Side-chain swaps in a minibinder against a Paraglaciecola carrier domain

The starting design was a 93-residue minibinder that laid two helices against a carrier domain-containing protein from Paraglaciecola. All structures and binding outcomes described here were computed from modelled interfaces, and none was measured.

Target sequence: MTHDEIQSLVFAALELTNQSREDDAQVPISPETALFGKQGHLDSMGLVALLIDIEDMLLDQDIQVSLSDERAMSAANSPFKNVSSLVEHIDKLLSGE

Starting design: SLIAYLRREIAELEEAAAEADRRVEGLFEAFLKRGRELQRALEEGEDPEEVEERERESYAAFTAEARKVKAVSDPQNLERRALHRQLREELAR

Predicted starting complex, target first:
Amino acid sequence: MTHDEIQSLVFAALELTNQSREDDAQVPISPETALFGKQGHLDSMGLVALLIDIEDMLLDQDIQVSLSDERAMSAANSPFKNVSSLVEHIDKLLSGE
Amino acid sequence: SLIAYLRREIAELEEAAAEADRRVEGLFEAFLKRGRELQRALEEGEDPEEVEERERESYAAFTAEARKVKAVSDPQNLERRALHRQLREELAR
Repeated sequence: MTHDEIQSLVFAALELTNQSREDDAQVPISPETALFGKQGHLDSMGLVALLIDIEDMLLDQDIQVSLSDERAMSAANSPFKNVSSLVEHIDKLLSGE
Repeated sequence: SLIAYLRREIAELEEAAAEADRRVEGLFEAFLKRGRELQRALEEGEDPEEVEERERESYAAFTAEARKVKAVSDPQNLERRALHRQLREELAR
């Protein structure tokens, strides 16, 4: 998958997230959007739900990948910090790294 | 009244959402704790293949439980949003 295809998939997952969020609690959808962490829009439940939705969307395309693994958990710069870092993380996983 | 009914239903769904949030937070913290234990095992020289298998099992167990919570919580959150919209409409009359 290309970077743009991965980014579009993450945007689609954030649209799903927003369906169940209140009008005053919508997550902005952009490459710079903060996701998890000090300035992030998601708590633990929101992050986990987002990762599950993305894994399900990838599985619908016959791509089986776990978005959270040892590298992701121990990284000094978490890949879940913002949309751009999450897209890069997925790109690396799908490239066979 | 309809307004009183809507407020009661919303409150029940808010309480359910808070419980779901607490449960996932607990699952997430336990998962992170297991990850730190596995990292220490690697540093102490345990077989990397055995540690990787334990890591996959830990993630699979965490994900299975989180999926159960999400399966219940997602429709409740959608309903809560719909009820909030309906309440706003009733209050605007």

On the binder's first helix, Val24, Phe28, Phe31 and Leu32 covered a largely hydrophobic target surface that included Phe36, Met45, Val48 and Met73. On the second, Tyr59 and Phe62 extended the packing, while Arg67 and Lys70 paired with target Asp56 and Asp53. The far end of that helix followed the target's acidic loop around Glu22 and Asp23.

The first step combined F28V with K70G and was predicted to impair binding severely. Phe28 had rested against target Phe36 and Ser44, and Lys70 had lain across target Ala49 and Ile52 to reach Asp53. The variant could not be placed reliably, so lost packing, lost charge and glycine's tendency to loosen helices were only possible explanations.

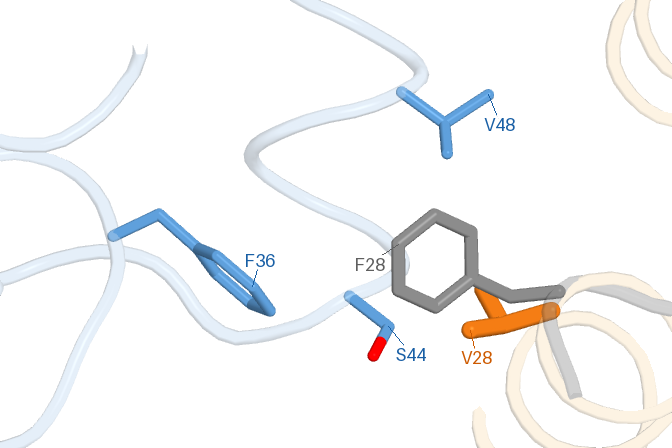
F28V overlaid on the earlier pose near target Phe36, Ser44 and Val48, with the old side chain gray, the new one orange and target residues blue. These views use one predicted model apiece and draw its polar contacts as dashes; some don't hold up in repeat predictions, and the text doesn't count them.

R81T, on the second helix, underperformed the starting design in silico. Arg81 had hydrogen-bonded to the backbone of target Asn18, Gln19 and Arg21 and formed a salt bridge with Asp23. Threonine reached only the backbone of target Ser20, and binder Arg80 and His84 lost polar links to the loop, although Arg88 gained one.

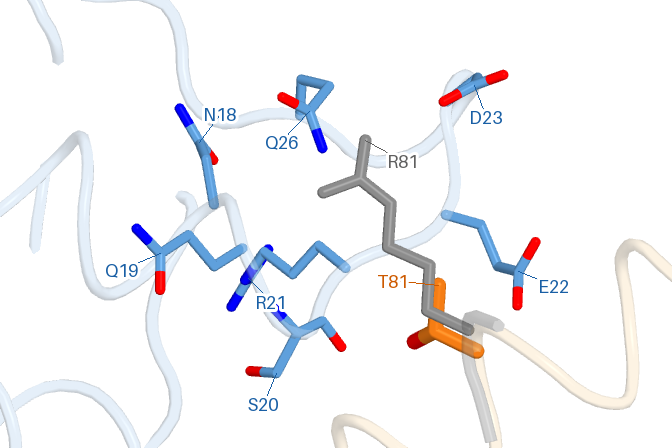
R81T beside the target stretch from Asn18 to Asp23.

R81S was also expected to hurt. Serine merely leaned on target Ser20, replacing neither the hydrogen bonds nor the salt bridge. A small hydroxyl side chain apparently could not stand in for arginine's reach and charge.

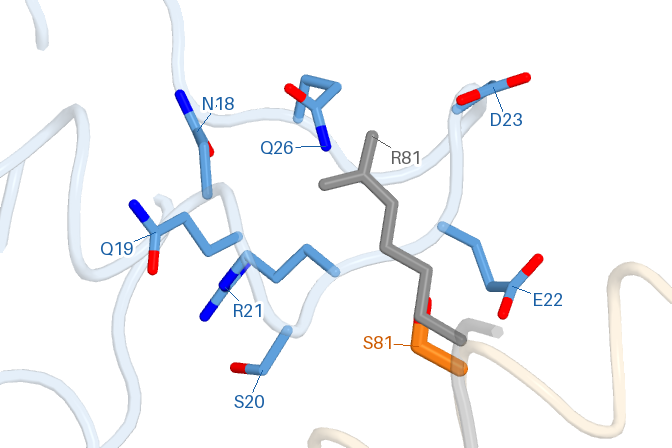
R81S with target Asn18 through Asp23 and Gln26.

With Y59W and K70R, the modelled interface deteriorated sharply. Tryptophan kept tyrosine's hydrogen bond to target Glu55 but traded Ser66 for Leu51, while arginine kept the bridge to target Asp53 but left Ile52. Contacts at the distant acidic loop also slipped, suggesting that one or both bulkier residues disturbed how the helix sat.

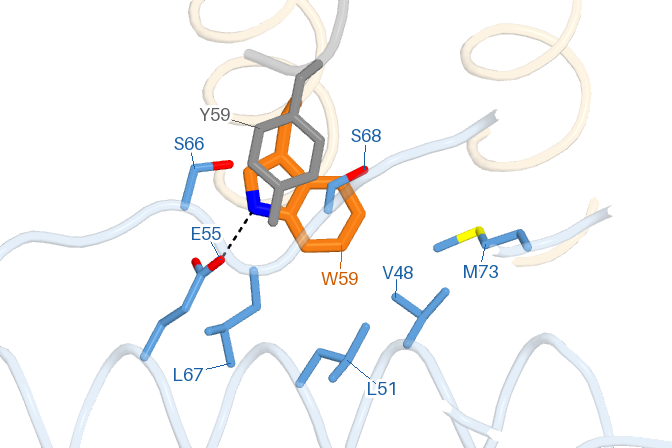
Y59W among target Leu51, Glu55, Ser66 and Ser68.

E55R was predicted to improve binding and gave the best design so far. The binder's Glu55, on the second helix, had sat close to another negative charge, target Glu70. Arginine turned that likely repulsion into a salt bridge and packed along target Asp69 to Arg71. It also approached the positive charge of Arg71, which a new bridge from binder Glu52 may have offset.

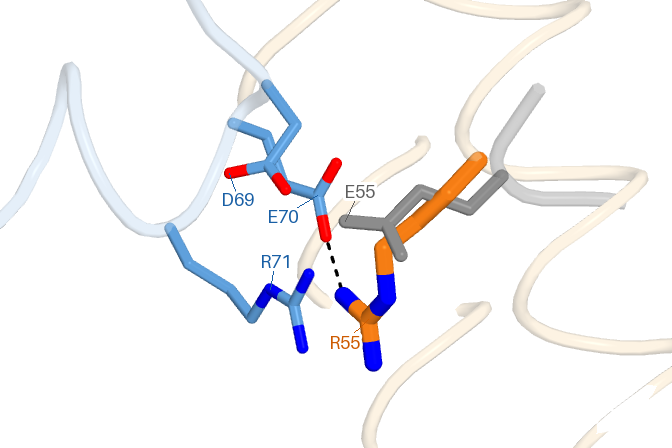
E55R facing target Asp69, Glu70 and Arg71.

Adding V24A and V69I to the E55R design gave a variant predicted to bind more weakly. Both positions touched target Met45 before and after, so the contacts did not explain the decline.

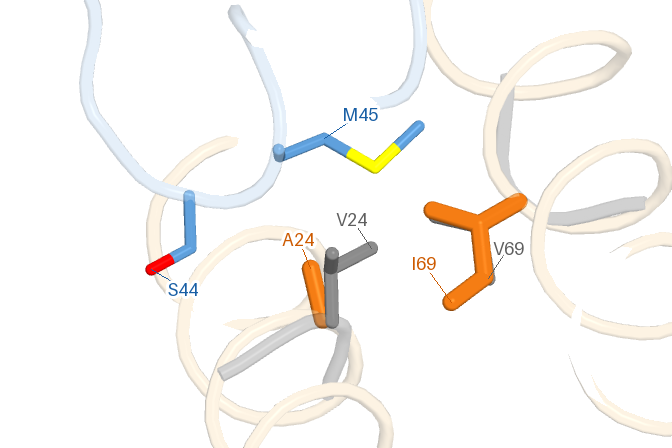
V24A and V69I around target Ser44 and Met45.

A66Y was expected to hurt badly. Ala66, midway along the second helix, had only grazed target Val48 and Ile52. No dependable arrangement emerged for the variant, but a plausible reading is that the gap had no room for an aromatic ring.

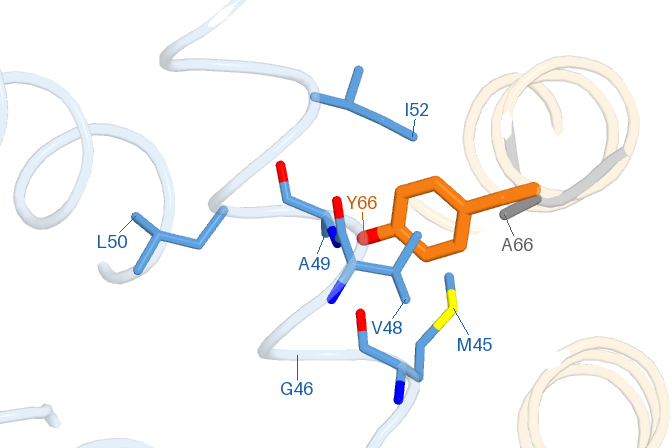
A66Y superimposed on the earlier pose near target Val48, Ala49 and Ile52.

The pair R67Y and K70W underperformed by a wide margin in silico. Both original residues had packed against target Ile52, with their charged tips meeting Asp56 and Asp53 respectively. Aromatic rings offer hydrophobic surface without that charge, which may have been the problem, though the variant's placement was too uncertain to tell.

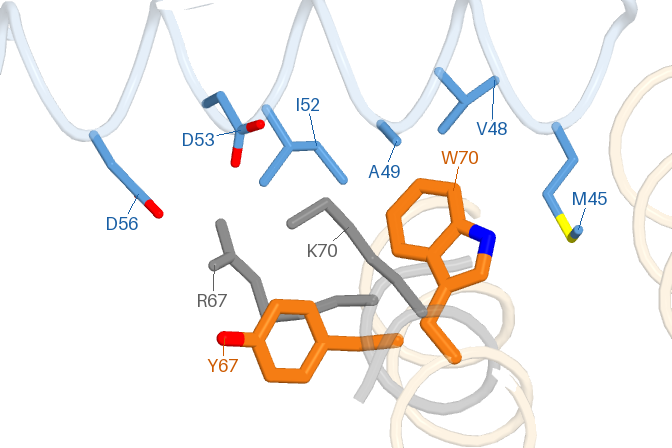
R67Y and K70W near target Ile52, Asp53 and Asp56.

Together, L78A and H84R were predicted to impair binding. Leu78 had covered target Gln19 and Ser20, whereas alanine scarcely reached Gln19. Arg84 replaced histidine's hydrogen bond to target Glu22 with a salt bridge, perhaps too small a gain to repay the lost packing.

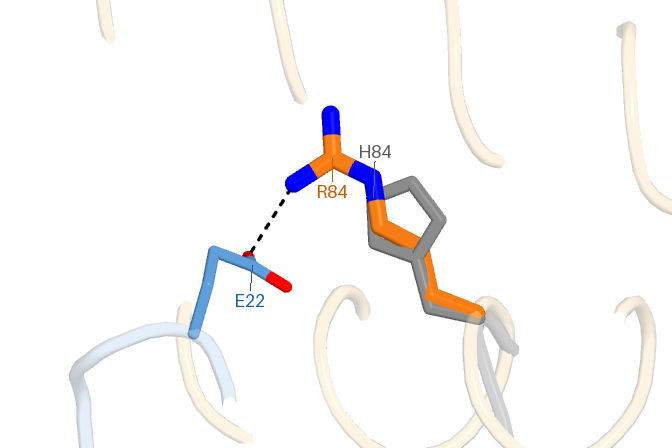
H84R next to target Glu22.

The modelled interface deteriorated greatly with R55A and R80A. These swaps removed the side chains that had bridged to target Glu70 and Glu22, at opposite ends of the site. The variant had no convincing bound position, and the cost could not be divided between the swaps.

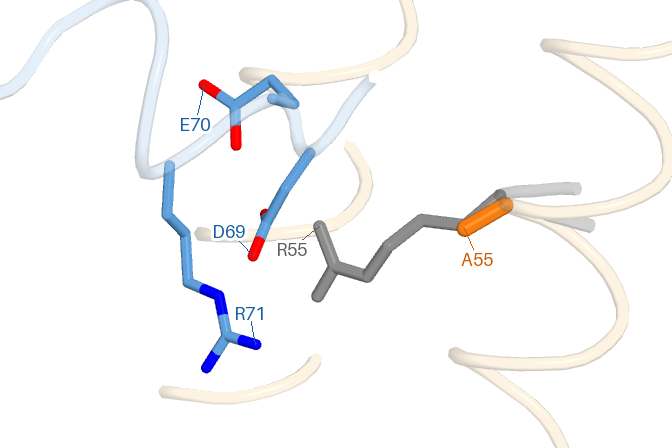
R55A opposite target Asp69, Glu70 and Arg71.

V24A, now paired with F31Y, underperformed in silico. Tyrosine kept phenylalanine's packing against target Asp69, Glu70 and Met73 and added a hydrogen bond to the Glu70 backbone. Ala24 still met target Met45, but binder Phe62 parted from target Met73, and binder Lys70 from target Ile52. Those losses may have outweighed the new bond.

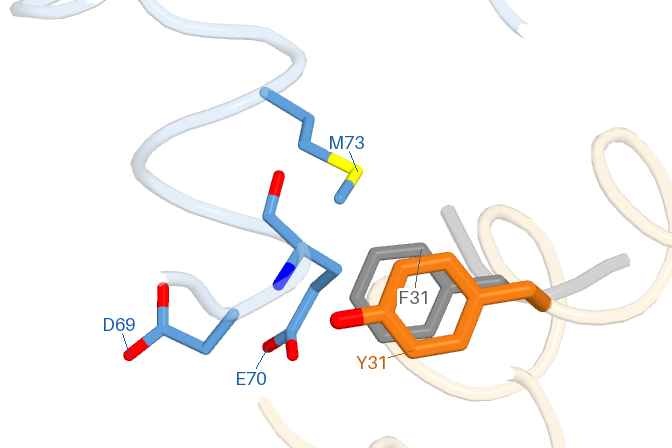
F31Y against target Asp69, Glu70 and Met73.

E52R with R88H left predicted binding essentially unchanged, and neither was kept. Their original salt bridges, to target Arg71 and Asp23, disappeared. Arg52 instead met target Leu59 and hydrogen-bonded to Gln64, while His88 found no lasting partner. The binder also sat differently, so this was more than a local exchange of contacts.

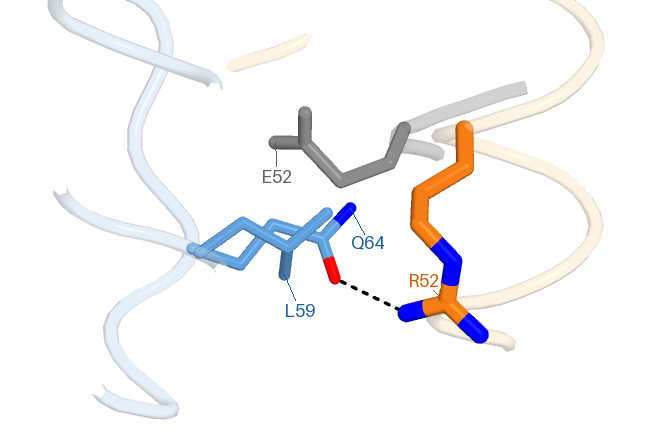
E52R near target Leu59 and Gln64, with the old binder overlaid on the new pose.

A variant carrying F28N and L78Y was predicted to bind more weakly. Phe28 had nestled among target Phe36, Ser44 and Met73, but the small, polar asparagine hardly reached that surface. Tyr78 retained leucine's contacts with target Gln19 and Ser20, making position 28 the likelier cause.

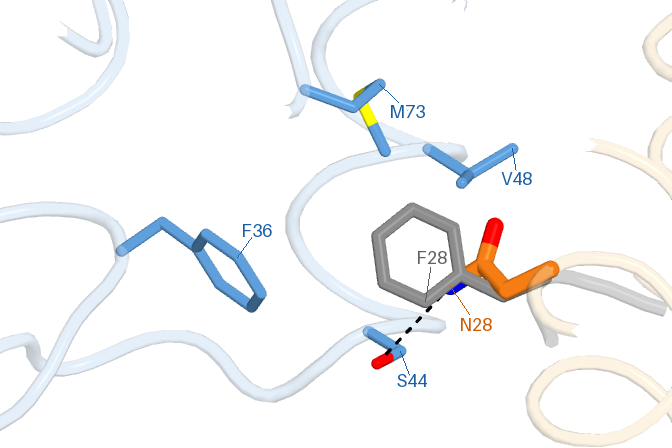
F28N among target Phe36, Ser44, Val48 and Met73.

R81F was expected to hurt considerably. The ring lay against target Ser20, Arg21 and Glu22 but could make neither arginine's backbone hydrogen bonds nor its bridge to Asp23. Taken with threonine and serine, it suggested that this position needed length, hydrogen-bond donors and positive charge together.

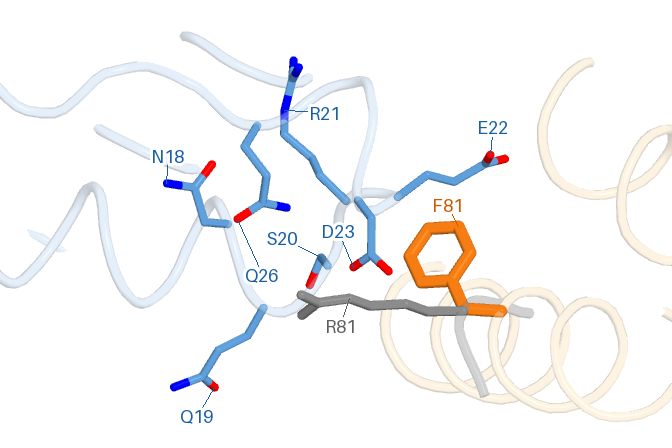
R81F alongside target Asn18 through Asp23.

E25A with F28M outperformed the best design so far in silico, and both were carried forward with E55R. Position 25 only brushed target Ser44 either way. Methionine kept the packing against target Phe36 and Ser44 and reached Val48 in place of Met73. Although some contacts elsewhere lapsed, binder Asp21 gained hydrogen bonds to the backbone of target Ser44 and Met45. A flexible hydrophobic chain may have let the first helix settle, and shedding a negative charge may have suited this acidic target.

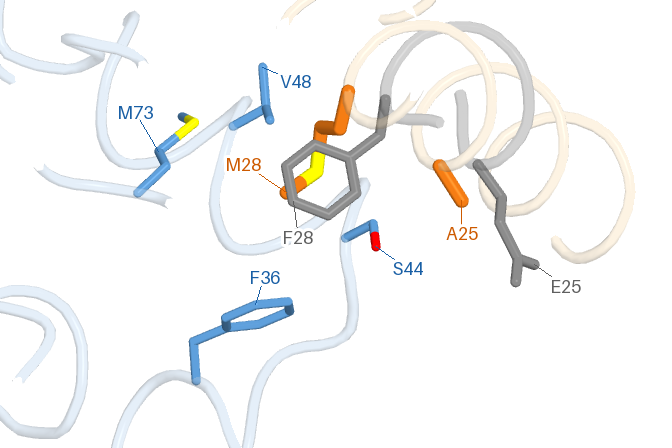
E25A and F28M with target Phe36, Ser44, Val48 and Met73.

On that new background, R55Y and F62I were predicted to impair binding strongly. Tyr55 touched target Asp69 and Glu70 without a salt bridge, and Ile62 made no steady contact where phenylalanine had reached target Val48 and Met73. Either loss could have mattered.

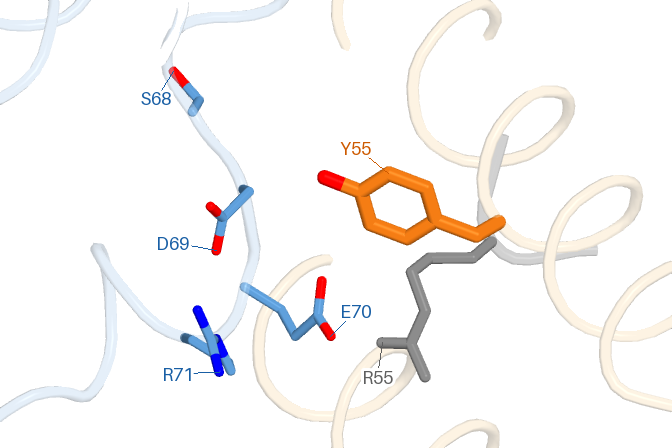
R55Y beside target Ser68 through Arg71.

Much weaker binding was also predicted for K70Q with R85L. Glutamine stayed against target Met45 and Ala49 but gave up Ile52 and the Asp53 bridge. Arg85 had paired with target Asp23 in the best design so far, and leucine offered no replacement. Both swaps removed positive charge facing acidic residues, a likely source of the penalty.

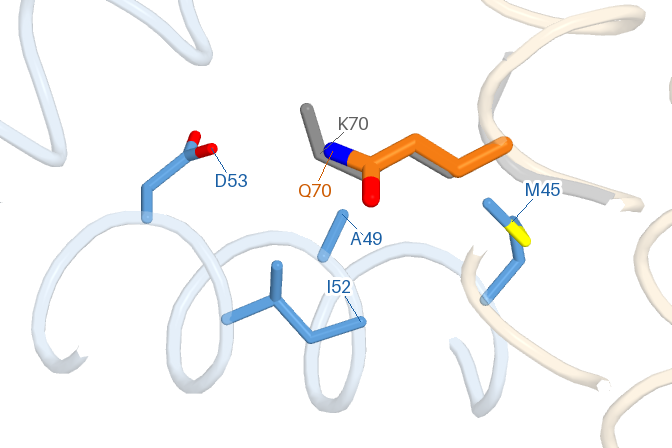
K70Q near target Met45, Ala49, Ile52 and Asp53.

V24Y combined with Y59L underperformed heavily in silico. Tyr24 kept valine's contacts with target Met45 and Val48 but not Ser44, and nearby binder Asp21 lost its hydrogen bonds to the target backbone, as if the ring had propped the helix away. Leu59 kept target Ser68 but lost Ser66 and could not hydrogen-bond to target Glu55.

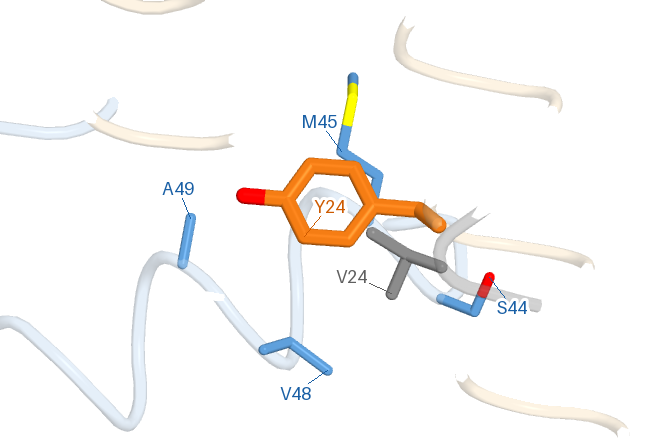
V24Y against target Ser44, Met45, Val48 and Ala49.

With D21N and F31Y, the modelled interface improved, and both swaps were kept. Asparagine preserved the hydrogen bonds to the backbone of target Ser44 and Met45 while removing a negative charge beside target Asp43. Tyr31 kept its ring against target Met73 and added hydrogen bonds to the target's Ser68 and Glu70 backbone and Glu70 side chain. Both changes looked favorable, but F31Y had also appeared in a losing pair, and neither was tested alone.

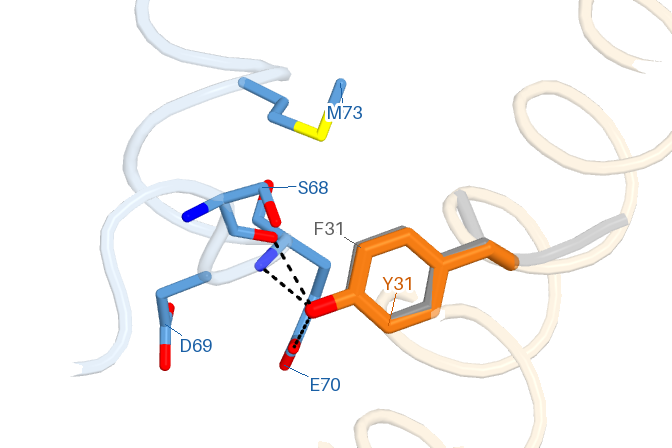
F31Y with target Ser68, Asp69, Glu70 and Met73.

The best design overall carried D21N, E25A, F28M, F31Y and E55R and was predicted to bind far more tightly than the start.

Final design: SLIAYLRREIAELEEAAAEANRRVAGLMEAYLKRGRELQRALEEGEDPEEVEERRRESYAAFTAEARKVKAVSDPQNLERRALHRQLREELAR

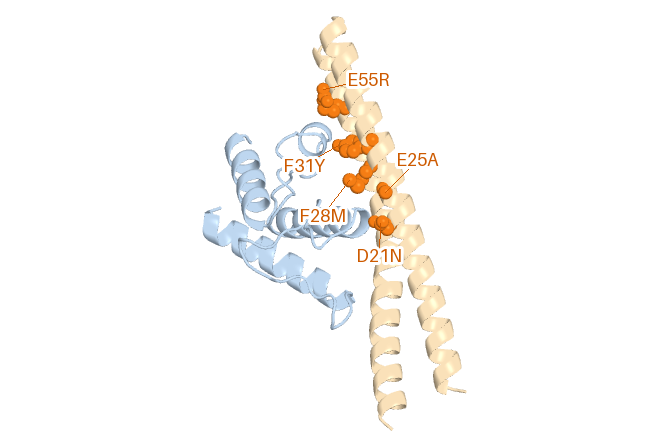
The whole final complex, with the target pale blue, the binder pale orange and side chains that differ from the start as orange spheres.

For this target, the predictions favored a closely fitted hydrophobic centre flanked by long, positive side chains. On the binder, that meant Arg55 facing target Glu70, Arg67 and Lys70 crossing target Ile52 to its neighboring aspartates, and Arg81 holding the acidic loop with Arg80 nearby. The evidence was cleanest at positions 55 and 81, where swaps were made singly.

In the centre, mostly on the evidence of paired swaps, the predictions favored a compact valine at binder position 24, a flexible methionine at 28, phenylalanine at 62 and a small residue at 66. Around them, neutral Asn21, Tyr31 and Tyr59 combined packing with hydrogen bonds. The features to avoid were acidic residues facing target Asp43 or Glu70, neutral replacements for the binder's Arg55, Lys70 or Arg81, small side chains at 28, and bulky rings at 24 or 66.